The target is Protein C10 from Aspidochirotida.

Target sequence: MSLHMEPKLSLEDTKAALTDILDALLAPANKEKLDDARKVAGNDMMKMMHHVFPLVTKIQQEVIQKHGFGSEGEDAIKFVQTVRQYEIQDAEVAQLALRLKSNFLPPHPTMAPPQTP

Starting binder sequence: SNLSPEERLERTNRIVNEFMKAYRKAKRKGTPEQREMVKELEGDLAFYIMVESMPEYREEDKIFLKELREKSRNLLKEIGLL

Predicted starting complex, target first:
């Protein structure tokens, strides 16, 4: 079975869409809402998913409508699948996607410490 | 686990395809309860797709994602969409 899905956007258009989403998240009204939601969520991943991620998704859906997607939940899923496919192919998409995810993931100190002698 | 990026994408695509079948079934012929369940789980699926792409990030994330997809699947089964 093929792992490849037919992406709706080209690689460069996907980079443009991700950049537009990241810019929109920095707009003062959106940043204020996100900052408030992150304060409520703290370091709790469930609260991030429930309080922060929906704000990011709303902004994402508004932006992708300018990039040829509809407004249905199915369109949001198609967009994130497109990003997933390109991020395995392209380091810049991977970096842009990581910046987007950082808005709704708590920092986590689980990195294994270096082994000591 | 050390799945390749392609293997991780394949797993994600199988999960998405299963969920999207349930979503379309609910949208076309679903009860109000089935439609509301899918609407609530839509965000969970989008979150899963975004976060699951992190290959080496945190074991806590991997555990959370496993629990998220299993709970979502079980809810869909219980309400008759899977």
């Amino acid at each position: 079975m093929s792992l490849h899905m037919e992406p709706k956007l080209s690689l460069e258009d996907t980079k443009a869409a991700l950049t537009d989403i990241l810019d929109a998240l920095l707009a003062p009204a959106n940043k204020e809402k996100l900052d408030d939601a992150r304060k409520v969520a703290g370091n709790d991943m469930m609260k991030m998913m429930h309080h922060v991620f929906p704000l990011v998704t709303k902004i994402q859906q508004e932006v992708i409508q300018k990039h040829g997607f509809g407004s249905e939940g199915e369109d949001a899923i198609k967009f994130v699948q497109t990003v997933r496919q390109y991020e395995i192919q392209d380091a810049e998409v991977a970096q842009l996607a990581l910046r987007l995810k950082s808005n709704f993931l708590p920092p986590h100190p689980t990195m294994a410490p270096p082994q000591t002698p | 686990s050390n799945l390749s990026p392609e293997e991780r994408l394949e797993r994600t695509n199988r999960i998405v395809n299963e969920f999207m079948k349930a979503y379309r079934k609910a949208k076309r012929k679903g009860t109000p309860e089935q439609r509301e369940m899918v609407k609530e789980l839509e965000g969970d699926l989008a979150f899963y797709i975004m976060v699951e792409s992190m290959p080496e990030y945190r074991e806590e994330d991997k555990i959370f994602l496993k629990e998220l997809r299993e709970k979502s699947r079980n809810l869909l089964k219980e309400i008759g969409l899977l």

All structures and binding changes here come from a model's assessment of each variant's interface, not from measurement.

## Candidate 1: E42→F

Binder E42, in helix 2, rests against target G73. What does the aromatic replacement E42→F do?

Prediction: Binding is weaker, and the starting design remains the lead. F42 reaches target I77 as well as G73, but binder I49 loses its packing and backbone hydrogen bond with target R84. That loss may outweigh the added contact.

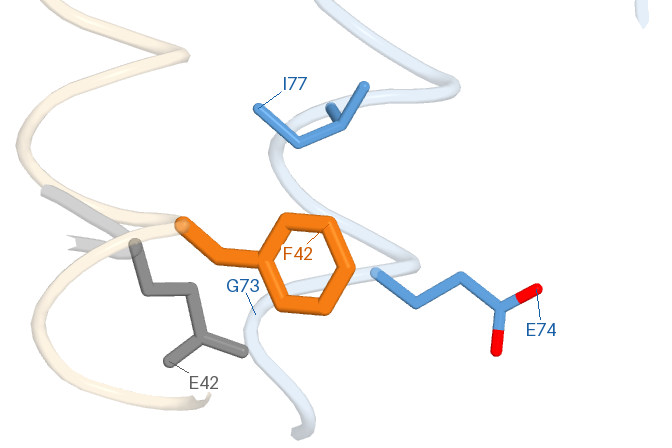
E42→F beside target G73, E74 and I77, with the old side chain gray, the new one orange and target residues blue. These views use one predicted model apiece and draw its polar contacts as dashes; the text follows the consensus of the predictions, so the two can differ.

## Candidate 2: R24→W and L45→K

Binder R24, in helix 1, has no lasting target contact, while L45, in helix 2, lies against target I77. How do R24→W and L45→K fare together?

Prediction: Affinity is much lower, so neither is kept. W24 meets target E74 and hydrogen-bonds to it, but K45 leaves I77 and the binder settles differently. Lysine is probably a poor partner for that nonpolar side chain, though either replacement could contribute.

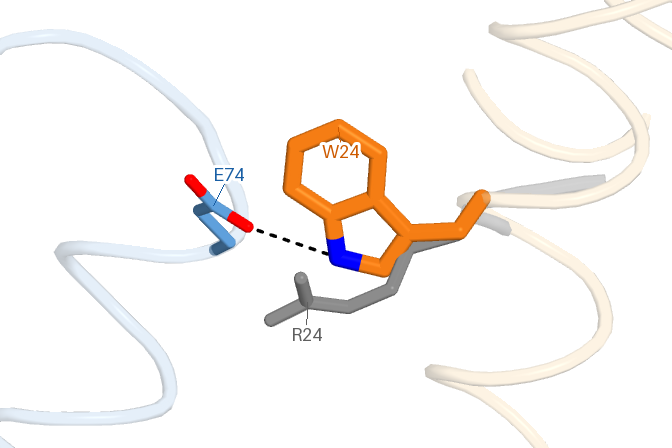
R24→W with target E74.

## Candidate 3: L9→F and F64→G

Binder L9, in helix 1, touches target R84 and I88. Binder F64, in helix 3, covers target M45, M46 and M49. What follows from L9→F with F64→G?

Prediction: The pair is very damaging and is dropped. F9 adds target Q85, but G64 has no side chain to offer the methionines. Uncovering them, perhaps along with glycine's tendency to loosen helices, is the likelier cause.

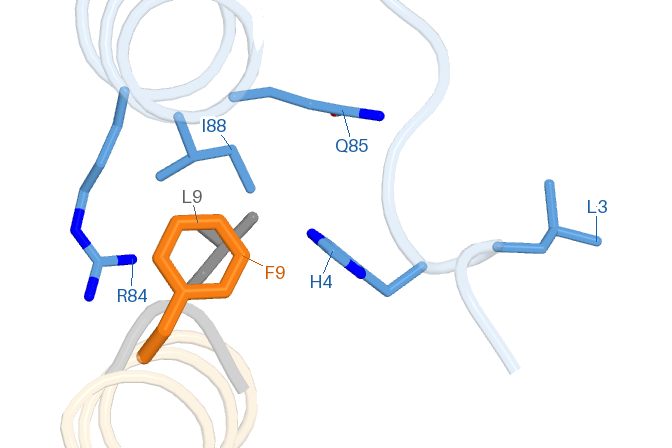
L9→F among target L3, H4, R84, Q85 and I88.

## Candidate 4: F47→M

Binder F47, in helix 2, sits among target M49, F53 and F104. Can another hydrophobic residue, through F47→M, do its job?

Prediction: The candidate is far less likely to bind, and F47 stays. The methionine still touches target F53 and F104 but misses M49, and the binder moves on the target. This single replacement suggests that the site favors a broad, rigid ring over a flexible chain.

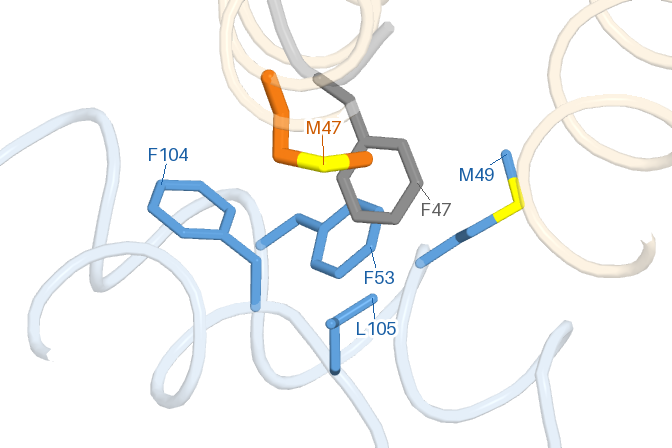
F47→M with target M49, F53, F104 and L105.

## Candidate 5: P5→V and D44→H

Binder P5, early in helix 1, touches target I88, and D44, in helix 2, touches target M49. What is the effect of P5→V and D44→H?

Prediction: Affinity is lower, leaving the lead unchanged. H44 stays against M49, but V5 lets go of I88. The salt bridge from binder E52 to target R84 and the hydrogen bond from binder S53 to target E87 also disappear, suggesting that this end of the interface loosens.

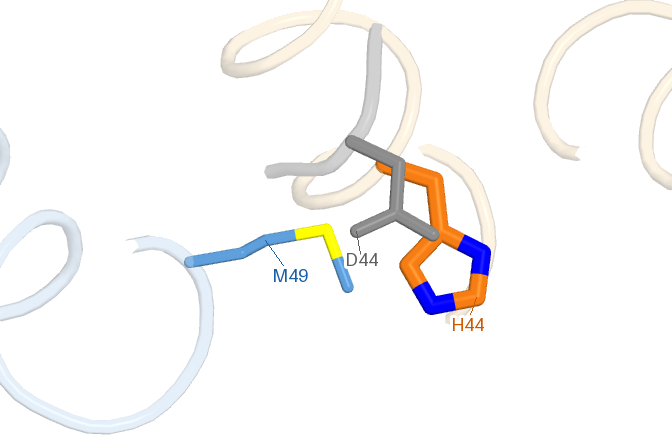
D44→H next to target M49.

## Candidate 6: D61→N and F64→L

In binder helix 3, D61 touches target M45, and F64 spans target M45, M46 and M49. How does the binder respond to D61→N and F64→L?

Prediction: Binding weakens, and both are discarded. N61 keeps its contact, but L64 reaches only M46. Binder F47 also loses target F104, and binder M50 gains target F53 while losing V80 and L100. Poorer hydrophobic coverage is a plausible explanation.

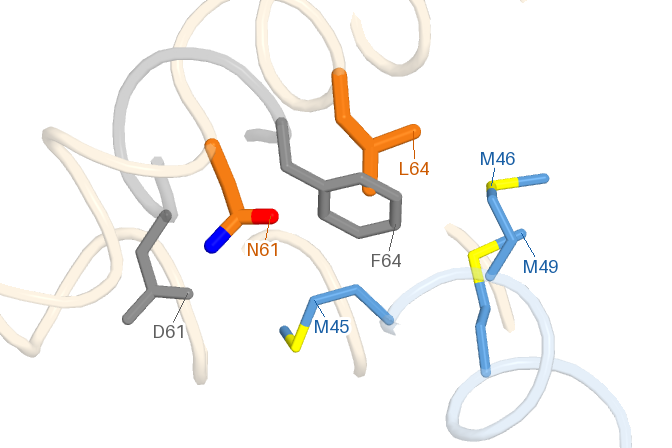
F64→L and D61→N beside target M45, M46 and M49.

## Candidate 7: E60→D

Binder E60, in helix 3, makes no regular contact with the target. Does shortening it with E60→D matter?

Prediction: The replacement is advantageous, and this candidate becomes the current lead. D60 lies against target M45, which binder D61 no longer touches. Binder Y57 gains target L105, while helix 1 trades some contacts for others. The shorter side chain may let this region settle closer while keeping the same charge.

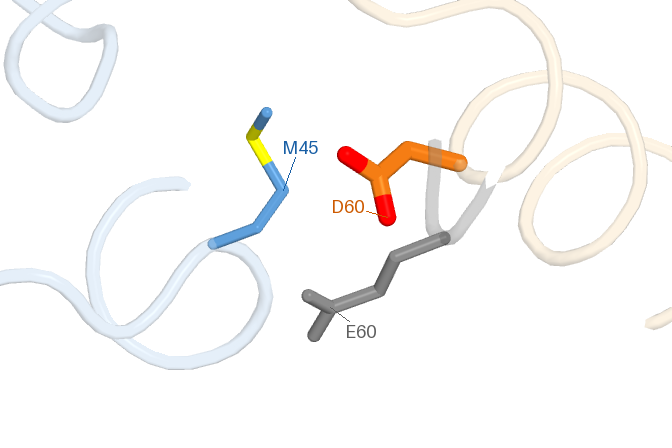
E60→D near target M45, with the old binder overlaid on the new pose.

## Candidate 8: L9→I and T12→E

In the current lead's helix 1, L9 contacts target R84, Q85 and I88, while T12 only grazes R84. What do L9→I and T12→E bring?

Prediction: The pair is tolerated, with no clear gain, and is not adopted. I9 loses Q85, and E12 forms a salt bridge with R84. However, binder E52 and the backbone of binder I49 lose their bonds to that arginine, so the exchange may simply cancel out.

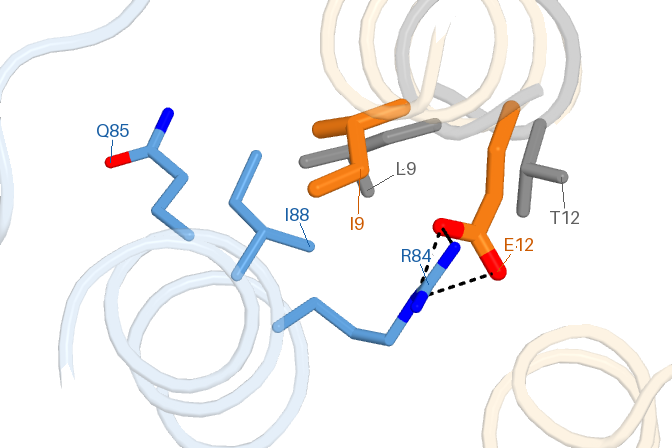
L9→I and T12→E with target R84, Q85 and I88.

## Candidate 9: A46→T and Y57→F

Binder A46, in helix 2, touches target F53. Binder Y57, in the following loop, lies against target M45, L105 and P106 and hydrogen-bonds to the P106 backbone. What happens with A46→T and Y57→F?

Prediction: Binding is stronger, and both enter the current lead. T46 reaches target V80 as well as F53, and binder M50 gains F53 too. F57 keeps the ring's contacts without the hydrogen bond. Fuller packing may explain the gain, though neither replacement is tested alone.

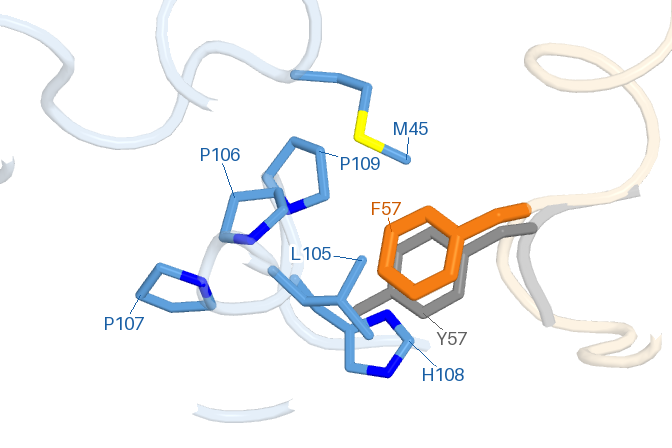
Y57→F beside target M45, L105, P106, P107, H108 and P109.

## Candidate 10: N13→R and K27→Q

In binder helix 1, N13 hydrogen-bonds to target Q81, and K27 just brushes target E74. Where do N13→R and K27→Q take the design?

Prediction: It is less likely to bind, so the current lead stands. R13 only skims Q81, and Q27 has no persistent partner. Asparagine's length may suit the hydrogen bond better, and removing a positive charge near E74 could also cost something.

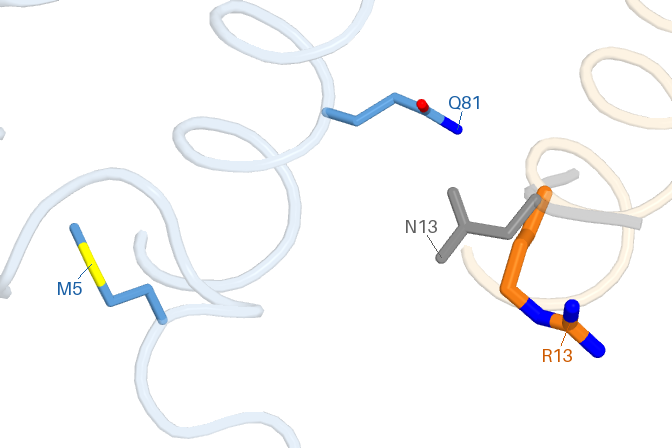
N13→R with target M5 and Q81.

## Candidate 11: M37→K and F64→I

Binder M37, in helix 2, has no stable target contact, and F64 now touches only target M49. How do M37→K and F64→I compare with the current lead?

Prediction: Affinity is higher, and both are carried forward. K37 makes no contact either, while I64 meets target M45 and M49. Binder F47 gains target M48, and binder V51 gains target M45. Isoleucine's branched shape may fit this methionine patch well, although an indirect effect of K37 cannot be excluded.

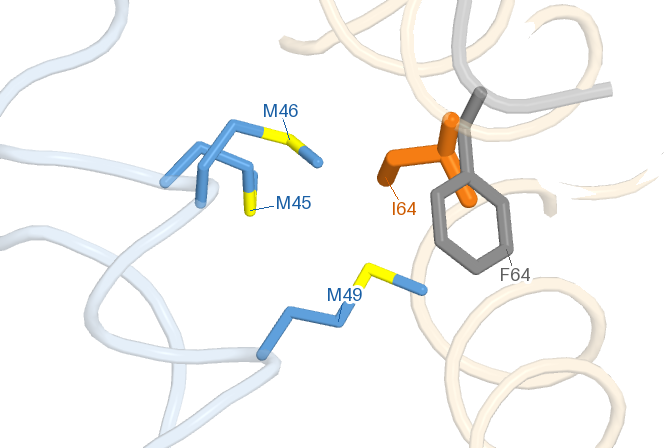
F64→I among target M45, M46 and M49.

## Candidate 12: D60→E and E67→K

In binder helix 3, D60 touches target M45, while E67 touches target M46 and hydrogen-bonds to target H50. What comes of D60→E with E67→K?

Prediction: Binding is much weaker, and neither is retained. Both new side chains lose hold of the target. The result agrees with candidate 7's preference for aspartate at position 60, but lysine's inability to accept a hydrogen bond from H50 may matter too.

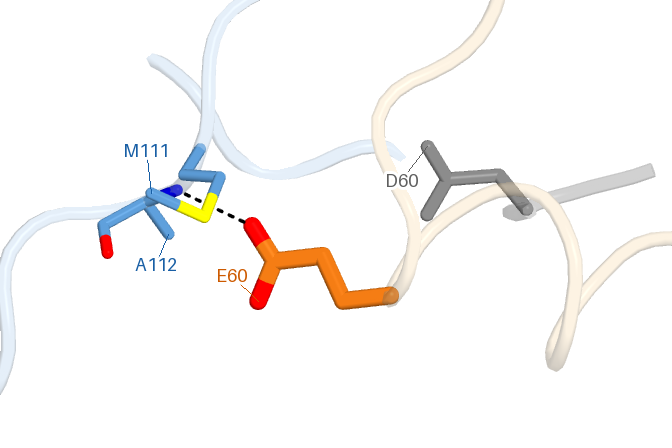
D60→E near target M111 and A112, with the old binder overlaid on the new pose.

## Candidate 13: N17→M and R24→W

In binder helix 1, N17 lightly contacts target Q81, and R24 now forms a salt bridge with target E74. What do N17→M and R24→W change?

Prediction: The combination is highly damaging and is set aside. M17 finds target L3, but W24 has no lasting contact. Binder K27 takes over the salt bridge, while the negative binder E42 comes close to E74. Binder F47 and V51 also lose hydrophobic contacts. Both candidates containing W24 fare badly, though neither isolates it.

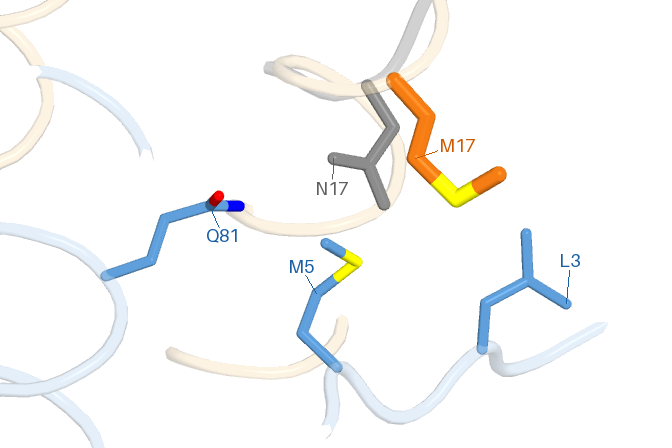
N17→M with target L3, M5 and Q81.

## Candidate 14: E56→K

Binder E56, in the loop between helices 2 and 3, rests on target P109. What does reversing its charge with E56→K do?

Prediction: Affinity falls sharply, so E56 stays. K56 leaves P109 and only grazes target T110, and binder helix 2 loses contacts with target M48, M49 and I77. Glutamate may help position the loop, but the contacts do not explain why charge would matter.

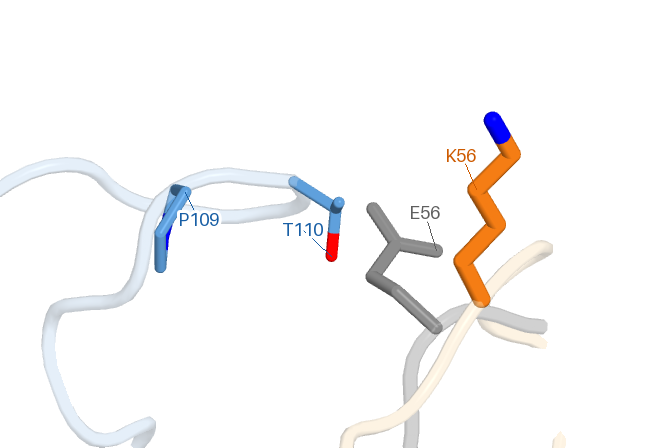
E56→K beside target P109 and T110.

## Candidate 15: N17→S and V51→I

Binder N17 sits at the fringe of target Q81, and V51, in helix 2, contacts target M45 and L105. How do N17→S and V51→I fare?

Prediction: The design is much less likely to bind, and the current lead holds. S17 brushes target L3, and I51 adds target F104. Yet binder F47 loses target M48, and binder F57 loses target L105. The larger isoleucine may crowd these neighbors, though S17 could share responsibility.

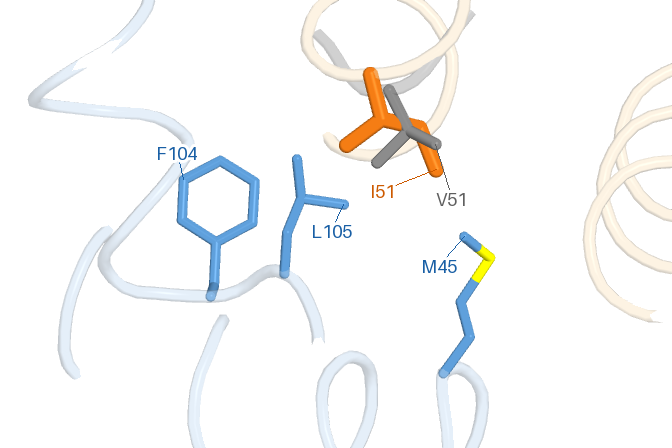
V51→I with target M45, F104 and L105.

## Candidate 16: N17→K

Binder N17 has only its faint contact with target Q81. What is the effect of N17→K alone?

Prediction: The replacement is tolerated, with affinity about level, and is not kept. K17 makes no regular contact. Asparagine thus seems dispensable here, which casts suspicion on the accompanying replacements in candidates 13 and 15 without clearing methionine or serine.

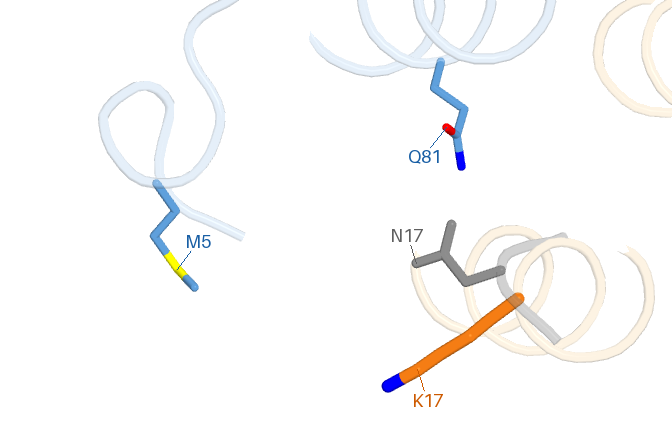
N17→K near target M5 and Q81.

## Candidate 17: I49→R and M50→Q

In binder helix 2, I49 contacts target V80 and R84, and its backbone hydrogen-bonds to R84. Binder M50 nestles among target F53, V80, L100 and F104. What follows from I49→R and M50→Q?

Prediction: Binding is far weaker, and both are dropped. R49 touches target V80 and Q81 but brings its positive charge close to R84, while Q50 loses F53 and L100. Charge repulsion and a polar amide in a greasy pocket are both likely costs.

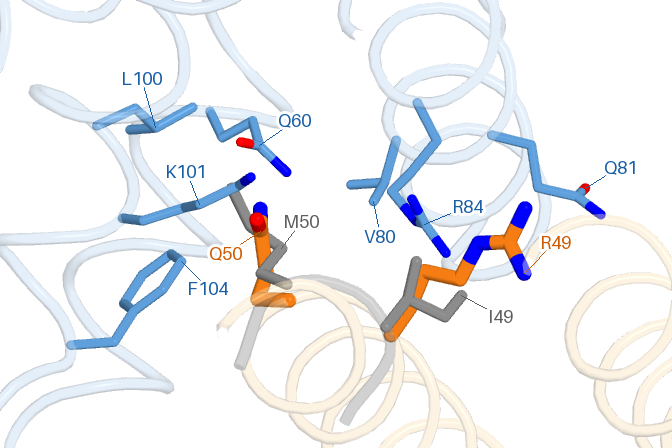
M50→Q and I49→R among target Q60, V80, Q81, R84, L100, K101 and F104.

## Candidate 18: E10→K and M20→L

In binder helix 1, E10 has no persistent target contact, and M20 lies against target E74 and I77. What do E10→K and M20→L do?

Prediction: Affinity is essentially unchanged, and the current lead stays. K10 still has no partner. L20 keeps I77 but leaves E74, which gains a salt bridge with binder K27. Either hydrophobic side chain appears adequate against I77.

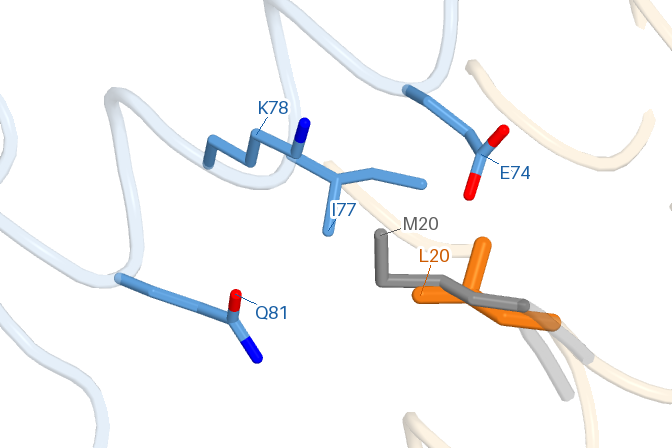
M20→L with target E74, I77, K78 and Q81.

## What the predictions favor

The best design is candidate 11, which carries M37→K, A46→T, Y57→F, E60→D and F64→I. Its interface is modelled with confidence, and its predicted binding is much stronger than the starting design's.

Final binder sequence: SNLSPEERLERTNRIVNEFMKAYRKAKRKGTPEQREKVKELEGDLTFYIMVESMPEFREDDKIILKELREKSRNLLKEIGLL

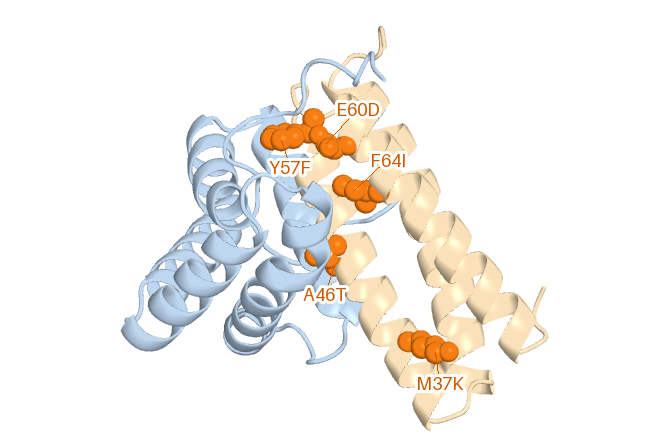
The final complex, with the target pale blue, the binder pale orange and side chains that differ from the start as orange spheres.

The predictions favor a closely fitted hydrophobic center in binder helix 2. Aromatic F47 spans target M45, M48, M49, F53 and F104, and nonpolar M50 fills the pocket around target F53, V80, L100 and F104. Around them, binder L45 covers target I77, T46 and I49 meet target V80, and compact V51 touches target M45 and L105.

Beside this center, the favored binder loop has E56 against target P109 and an aromatic ring at position 57 against target L105 and P106. In helix 3, short D60 and branched, hydrophobic I64 meet the target's methionine patch. Polar partners complete the interface, pairing binder N13 with target Q81, binder R24 with target E74, binder E52 with target R84, and binder E67 with target H50.

Binder positions 10 and 17 appear to accept lysine. The predictions argue against methionine at 47 and lysine at 56 and, less directly because those replacements come in pairs, against glycine or leucine at 64, tryptophan at 24, extra bulk at 51, polar side chains at 45 or 50, and positive charge beside target R84.